# A nanobody interface with an HTH cro/C1-type domain

A glycine, set between two valines where a helix gave way to a loop, was the most distinctive residue of this site on an HTH cro/C1-type domain-containing protein. The binder was a nanobody (VHH), and each variant was made from the running best and compared with it. All structures and outcomes were predicted computationally, and none was verified by experiment.

Target sequence: MKNLRLKSARAAMDMSQQQLADAVGVSRQTINAIEKGDYNPTIKLCVAICRTLGKTLDELFWDA

Starting nanobody sequence: QVQLVESGGALVQPGGSLRLSCAASGFTVSSATMRWYRQAPGKEREWVATIIPKTTKAAYEDSVKGRFTISRDDARNTVYLQMNSLKPEDTAVYYCAKVSVGGLGIEEDLSWGQGTQVTVSS

Modelled complex:
């Protein structure tokens, strides 16, 4: 349910939820909801997150 | 109006270095997510690098890690791509892009420059 891979990748870059949100153009609440498993992002948003964190879709979103 | 102008593309030998510039107007580069993309002939445009707004943090596509560095000069409102250890497979048109929020604040939208040609050939 929670996306721990996303949370771990964000933390590894020492980024807050607000910083990631700003980088991809969404609210902090959206990032939090994705990490908690309360919101399923569009593929376009998933790709934007991957390009911000230097990860692939498989690394962040395959089993989330 | 957002404008992005890439420059610095050239013909270089394998193993060489090149620095691309992306001069921006209509917005402050330090406040935006900025990316480089490239498109080789007959291929889809691919992501190369991202620099995170208000930080020096950056992310890279795997094939360029350790060779390419994205950076920003806030005083000149310009983004750079330093390319080292160039290979023939790096031959492409390189595009600078600004990430902005789409109409509902949910999806990104990209503003593009016109591109600059990099050719790596012996």

Residues were numbered sequentially along each chain, without an antibody numbering scheme, and all mutations were in the binder. In the starting model, binder T33 and P53 rested against target A23, binder I52 and K57 covered target M13 to M15, and binder V101 met target G25. Binder W47 and T50 engaged target R51, which also lay close to the like charge of binder R35.

## CDR3 and the CDR1–CDR2 face

G105P, in CDR3, left predicted binding about the same. The glycine had only grazed target V26, whereas the proline lay against target A48 in a shifted pose. Binder A59 gained contact with target L53 while binder V101 left target G25, changes that may have offset each other. The starting design remained the running best.

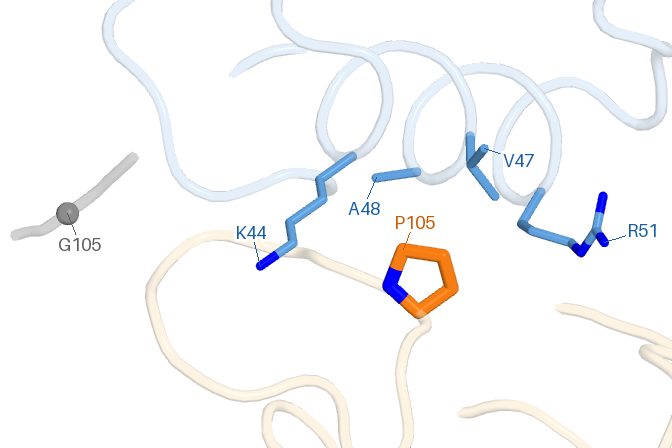
G105P near target K44, V47, A48 and R51, with the old binder laid onto the new pose, the old side chain gray, the new one orange and target residues blue. Only one of the repeated predictions is pictured each time, with dashes for its possible hydrogen bonds; the text follows the consensus of the predictions, so the two can differ.

T50S, in CDR2, weakened predicted binding. The threonine had hydrogen-bonded to the backbone of target R51, but the serine variant could not be placed with confidence. Because serine retains the hydroxyl, the missing methyl group may have helped to orient that bond.

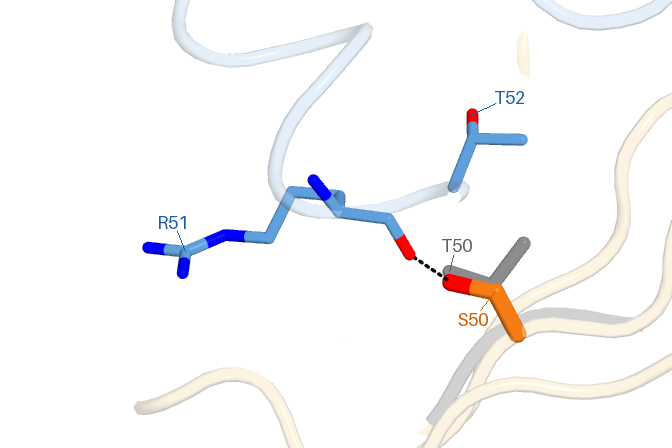
T50S beside target R51 and T52.

I52L, also in CDR2, gave a poorer predicted binder. The isoleucine had made hydrophobic contact with target M15, and with leucine the binding mode became uncertain. These side chains are equal in size, suggesting that the position of the branch mattered.

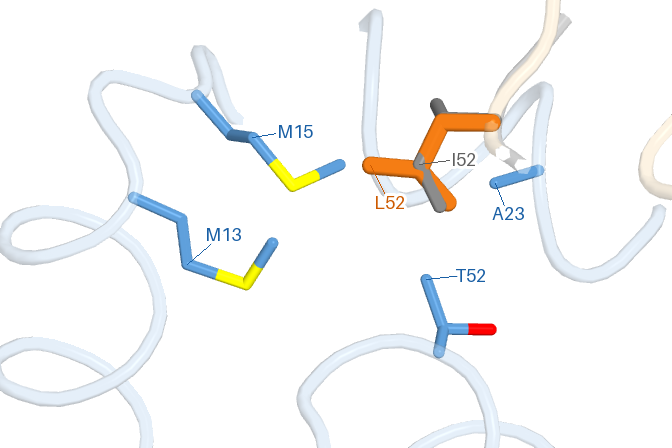
I52L with target M13, M15, A23 and T52.

In CDR1, T33L caused a large predicted loss. The threonine had both rested against target A23 and hydrogen-bonded to its backbone. Leucine is bulkier and has no hydroxyl, either of which could explain why no reliable complex emerged.

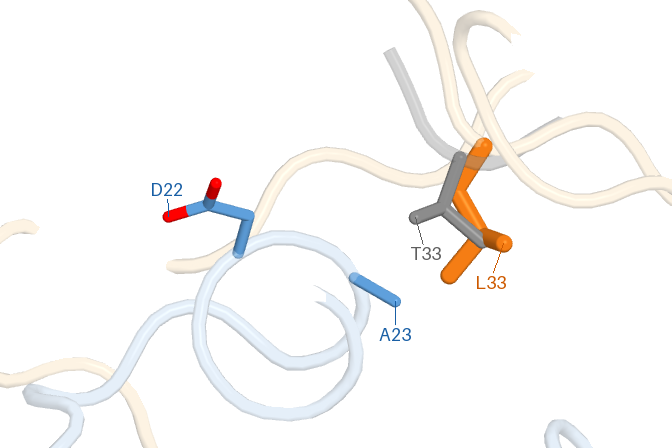
T33L next to target D22 and A23.

With A58L, in CDR2, predicted binding was much stronger, and this variant became the running best. The alanine had only brushed target M13, and the leucine had no consistent target partner, so direct contact did not explain the gain. Elsewhere, binder I52 picked up target A23, binder K57 met target M15, and binder E108 met target G25. Target A23 lost its backbone hydrogen bond with binder T33 and its contact with binder P53. The leucine may have acted indirectly, by changing how the loops were seated.

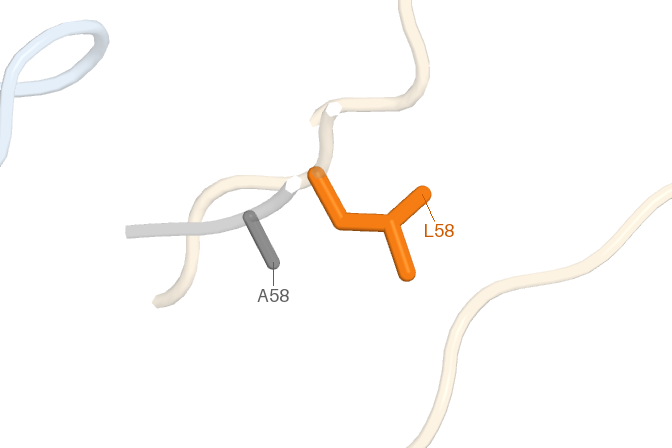
A58L, with no target residue close enough to be drawn.

## CDR3 along the target loop at G25

E108T, in CDR3, produced a predicted loss relative to the A58L design. The glutamate had lain against target G25, whereas the threonine hydrogen-bonded to the backbone of target V24. Binder I106 gained contact with target T30, but binder K57 left target M15. The new interactions apparently did not make up for those surrendered, or for the glutamate's reach and charge.

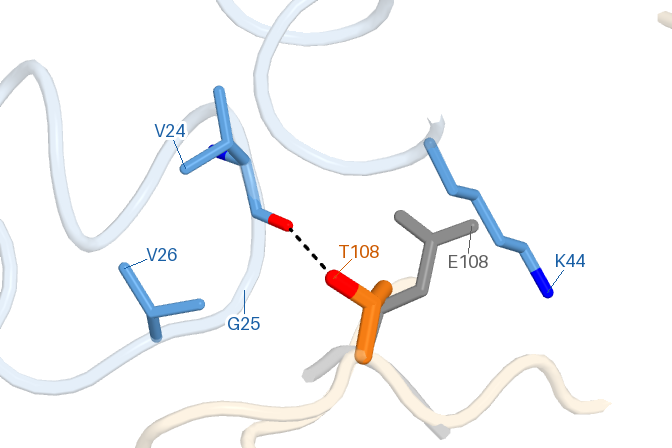
E108T among target V24, G25, V26 and K44.

G105P, now on the A58L background, made predicted binding much weaker. In the running best, this glycine's backbone hydrogen-bonded to the backbone of target S27 and to target T30, while the proline variant had no dependable placement. Proline lacks an amide hydrogen and restricts backbone angles. That probably mattered little in the starting design, where the glycine was scarcely engaged, but became costly once its backbone was part of the interface.

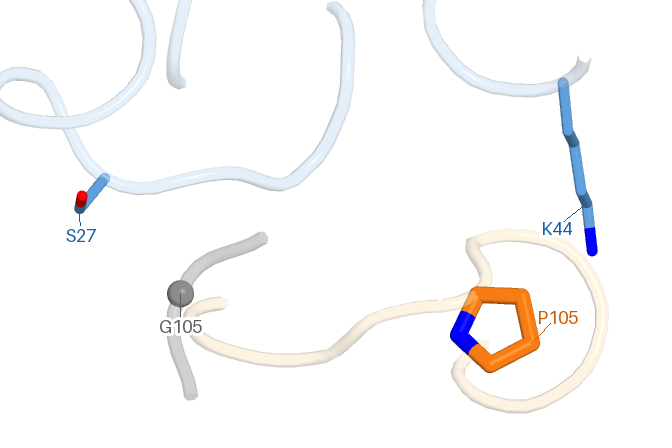
G105P near target S27 and K44, with the variant laid onto the earlier design's pose.

V101T, in CDR3, was a much poorer predicted binder. The valine had fitted against target G25 and V26, but the threonine only skimmed target D22 and G25, and the pose moved. The hydrogen bond from binder T33 switched from the backbone of target D22 to that of A23. Binder R35 and I52 lost their hold on target A23, while binder T50 bonded to the backbone of target R51 and binder I52 met target T52. Since threonine nearly matches valine in shape, this position appeared to need a nonpolar surface.

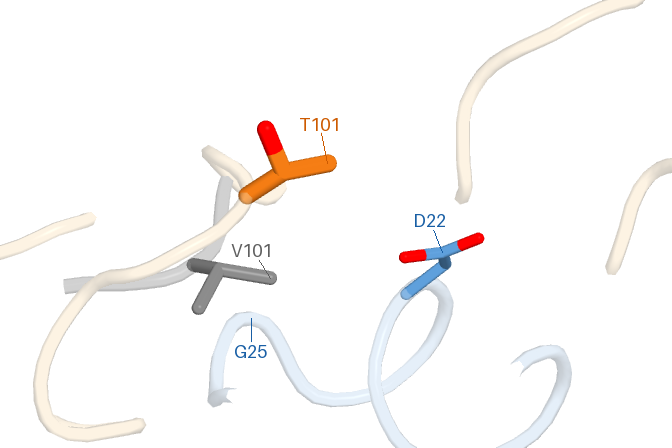
V101T near target D22 and G25, with the old binder laid onto the new pose.

Further along CDR3, E107Y brought a large predicted loss. The glutamate had made only marginal contact with target G25 and V26, and the tyrosine variant's position was unresolved. Such light contact did not account for the size of the effect, although charge or loop conformation could have contributed.

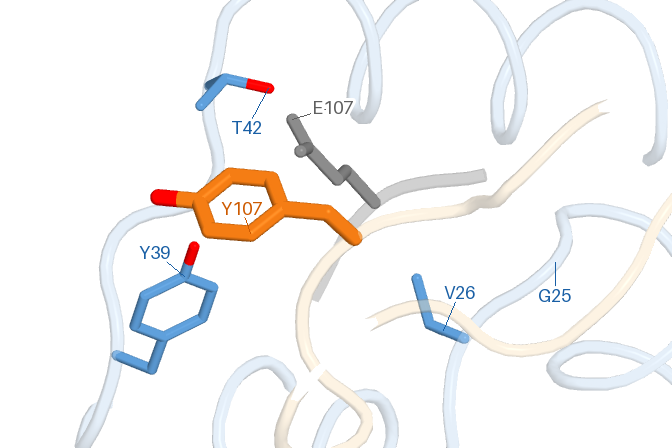
E107Y with target G25, V26, Y39 and T42.

## CDR1 and CDR3 at the helix–loop junction

R35Y, in CDR1, greatly weakened predicted binding. In the running best, the arginine hydrogen-bonded to the backbone of target A23, near the end of a helix, where carbonyl groups are often free to accept a donor. The tyrosine variant was not reliably docked, perhaps because a rigid ring could not reproduce the reach of arginine's flexible chain.

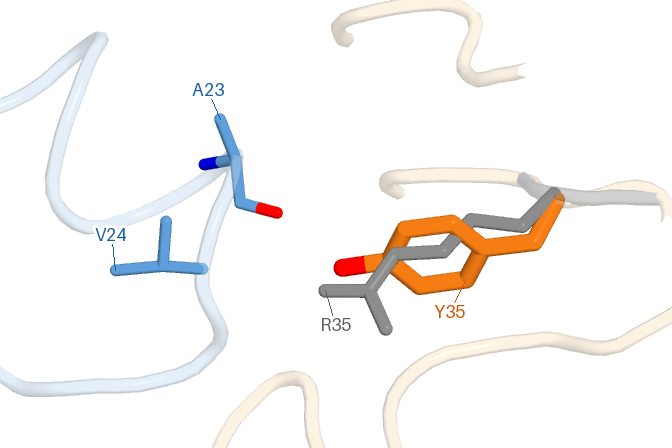
R35Y beside target A23 and V24, with the variant laid onto the earlier design's pose.

G105F, in CDR3, yielded a far poorer predicted binder. The glycine's backbone hydrogen bonds with target S27 and T30 gave way to an uncertain complex. Unlike proline, phenylalanine keeps its amide hydrogen, so the common problem may have been the loss of glycine's small size or conformational freedom.

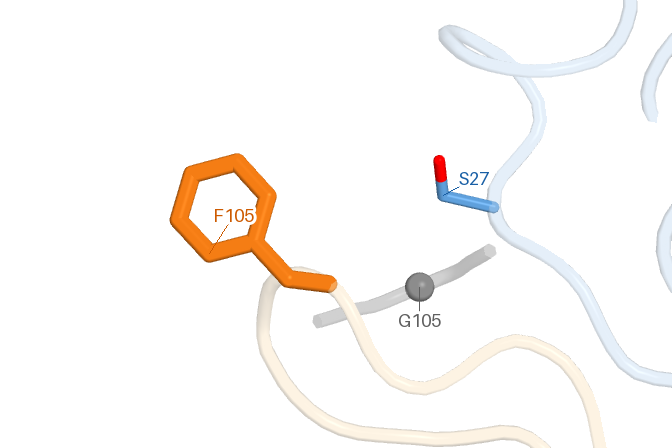
G105F beside target S27, with the variant laid onto the earlier design's pose.

Predicted binding was much weaker with E108Y in CDR3. Where the glutamate had met target G25, the tyrosine spread over target V24, G25, K44 and A48 and formed a hydrogen bond involving backbone with K44. Binder T33 also regained its bond to the backbone of target A23. These broader contacts did not explain the loss. Both this mutation and E108T removed a negative charge, which may have been useful near target K44.

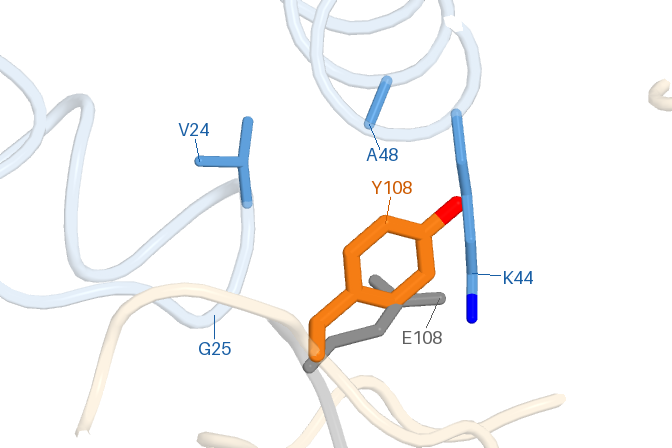
E108Y among target V24, G25, K44 and A48.

S100G, near the start of CDR3, led to a large predicted loss. The serine had been only in glancing contact with target G25, yet the glycine variant lacked a well-defined binding mode. The effect may have arisen within the binder, since added flexibility could have unsettled the neighboring V101.

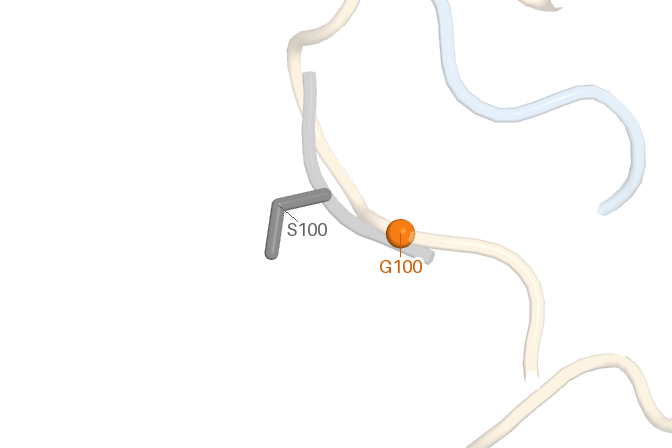
S100G, with no target residue near enough to be shown.

At the adjacent position, V99Y made a much poorer predicted binder. The valine had lightly touched target D22, V24 and G25, and no trustworthy arrangement was found with tyrosine. A large aromatic ring may have been too much for the space facing the end of the target helix.

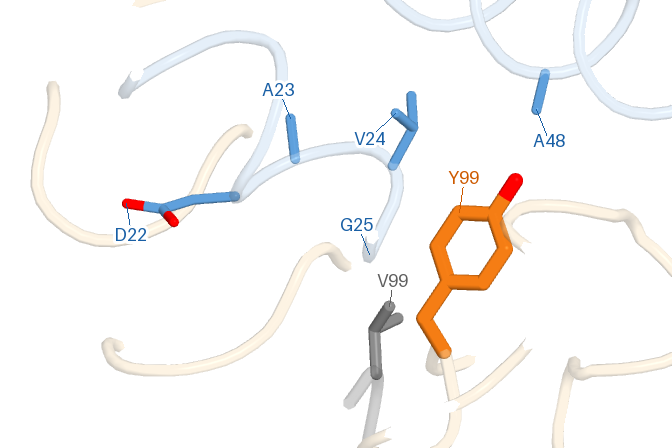
V99Y with target D22, A23, V24, G25 and A48.

E107I, in CDR3, left predicted binding far weaker. The glutamate's faint contacts with target G25 and V26 again offered little explanation, and the variant could not be positioned reliably. With both an aromatic and an aliphatic replacement disfavored, a flexible, charged side chain seemed to suit this position.

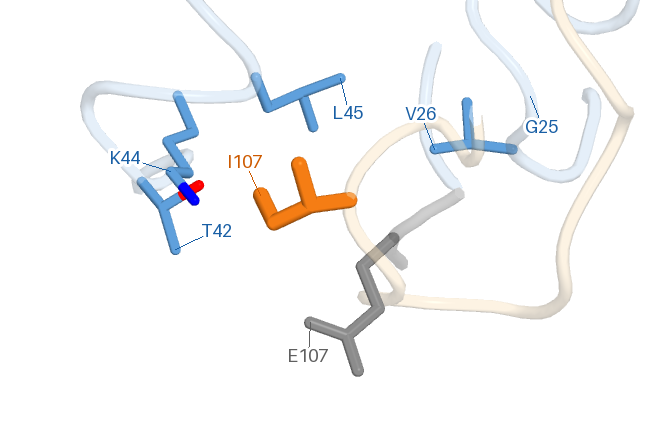
E107I with target G25, V26, T42, K44 and L45.

## The CDRs around target D22 to S27

P53K, in CDR2, gave a predicted gain and was carried forward with A58L as the running best. The proline had hardly reached target D22, whereas the lysine settled against it, and binder T55 gained contact with target Q19. A longer, positively charged side chain plausibly suited the aspartate, although the modelled contact was packing rather than a salt bridge. Removing the proline may also have let the loop adjust.

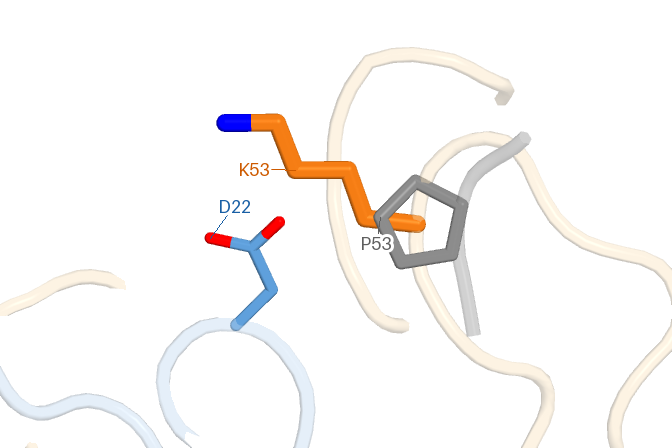
P53K beside target D22.

On the A58L/P53K background, G105F caused a large predicted loss. The glycine had hydrogen-bonded backbone to backbone with target S27, with further bonds from its backbone to target S27 and T30. As before, the phenylalanine variant had no convincing placement, consistent with a close approach that left little room for a side chain.

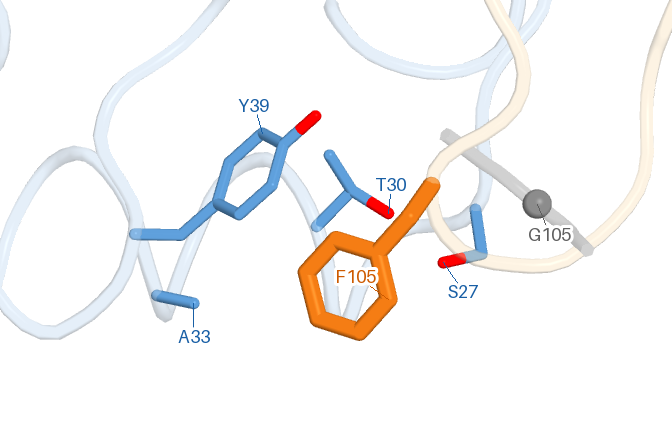
G105F among target S27, T30, A33 and Y39.

V101G, in CDR3, sharply weakened predicted binding. It removed the side chain that had covered target G25 and V26, and the geometry of the complex became uncertain. Together with V101T, this suggested that both the bulk and the nonpolar character of valine were needed.

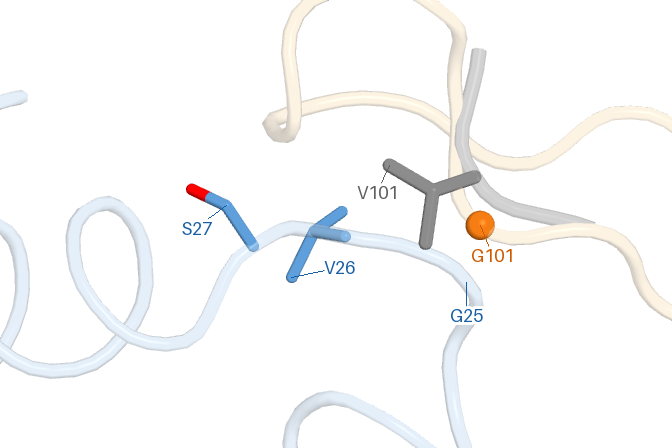
V101G near target G25, V26 and S27, with the variant laid onto the earlier design's pose.

R35M, in CDR1, was a far poorer predicted binder. The arginine had hydrogen-bonded to the backbone of target A23, and the methionine variant was not docked with any certainty. Methionine is long and flexible but is uncharged and cannot donate that bond. Taken with R35Y, the result pointed to a role for the guanidinium group.

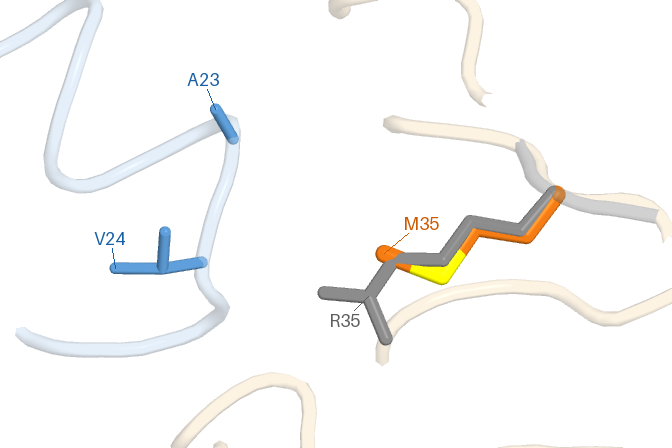
R35M beside target A23 and V24, with the variant laid onto the earlier design's pose.

## The interface as a whole

The best design overall was A58L/P53K, a much better predicted binder than the starting nanobody, with a confidently modelled interface.

Final nanobody sequence: QVQLVESGGALVQPGGSLRLSCAASGFTVSSATMRWYRQAPGKEREWVATIIKKTTKLAYEDSVKGRFTISRDDARNTVYLQMNSLKPEDTAVYYCAKVSVGGLGIEEDLSWGQGTQVTVSS

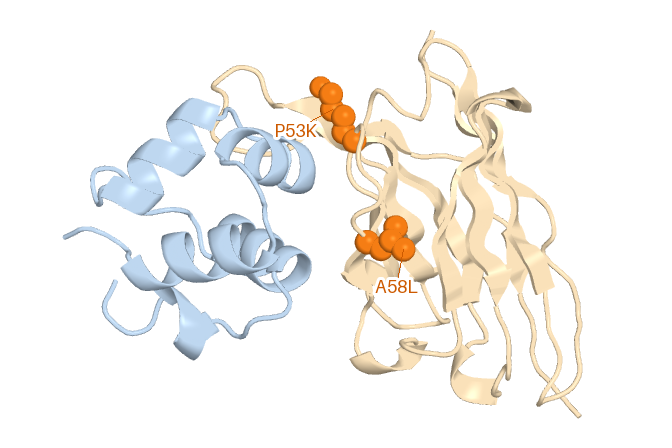
The whole final complex, with the target pale blue, the binder pale orange and the side chains of A58L/P53K as orange spheres.

The predictions favored a binder that engaged the target backbone from D22 to S27. In CDR1, this meant a small hydrogen-bonding side chain at binder T33, directed to target D22, and a long, charged donor at binder R35, directed to target A23. In CDR3, it meant nonpolar binder V101 over target G25 and V26, glycine at binder position 105 against target S27 and T30, and glutamate at binder position 108, its backbone bonded to that of target G25.

In CDR2, the predictions favored lysine at binder position 53 against target D22, and leucine at binder position 58 despite its lack of steady contact. Binder I52, which finally lay on target A23, and binder T50 were preferred to their close analogues, though only the starting background was tested. Binder W47, T55, K57 and I106 completed the interface at target R51, Q19, M13 with M15, and Y39, respectively, but were never varied.

The predictions disfavored replacing the CDR1 donors, placing proline or phenylalanine at binder position 105 once its backbone was engaged, and making binder V101 polar or smaller. They also argued against tyrosine at binder position 99, glycine at 100, and the uncharged replacements tried at 107 and 108, even where the original residue made little contact or the new one made more.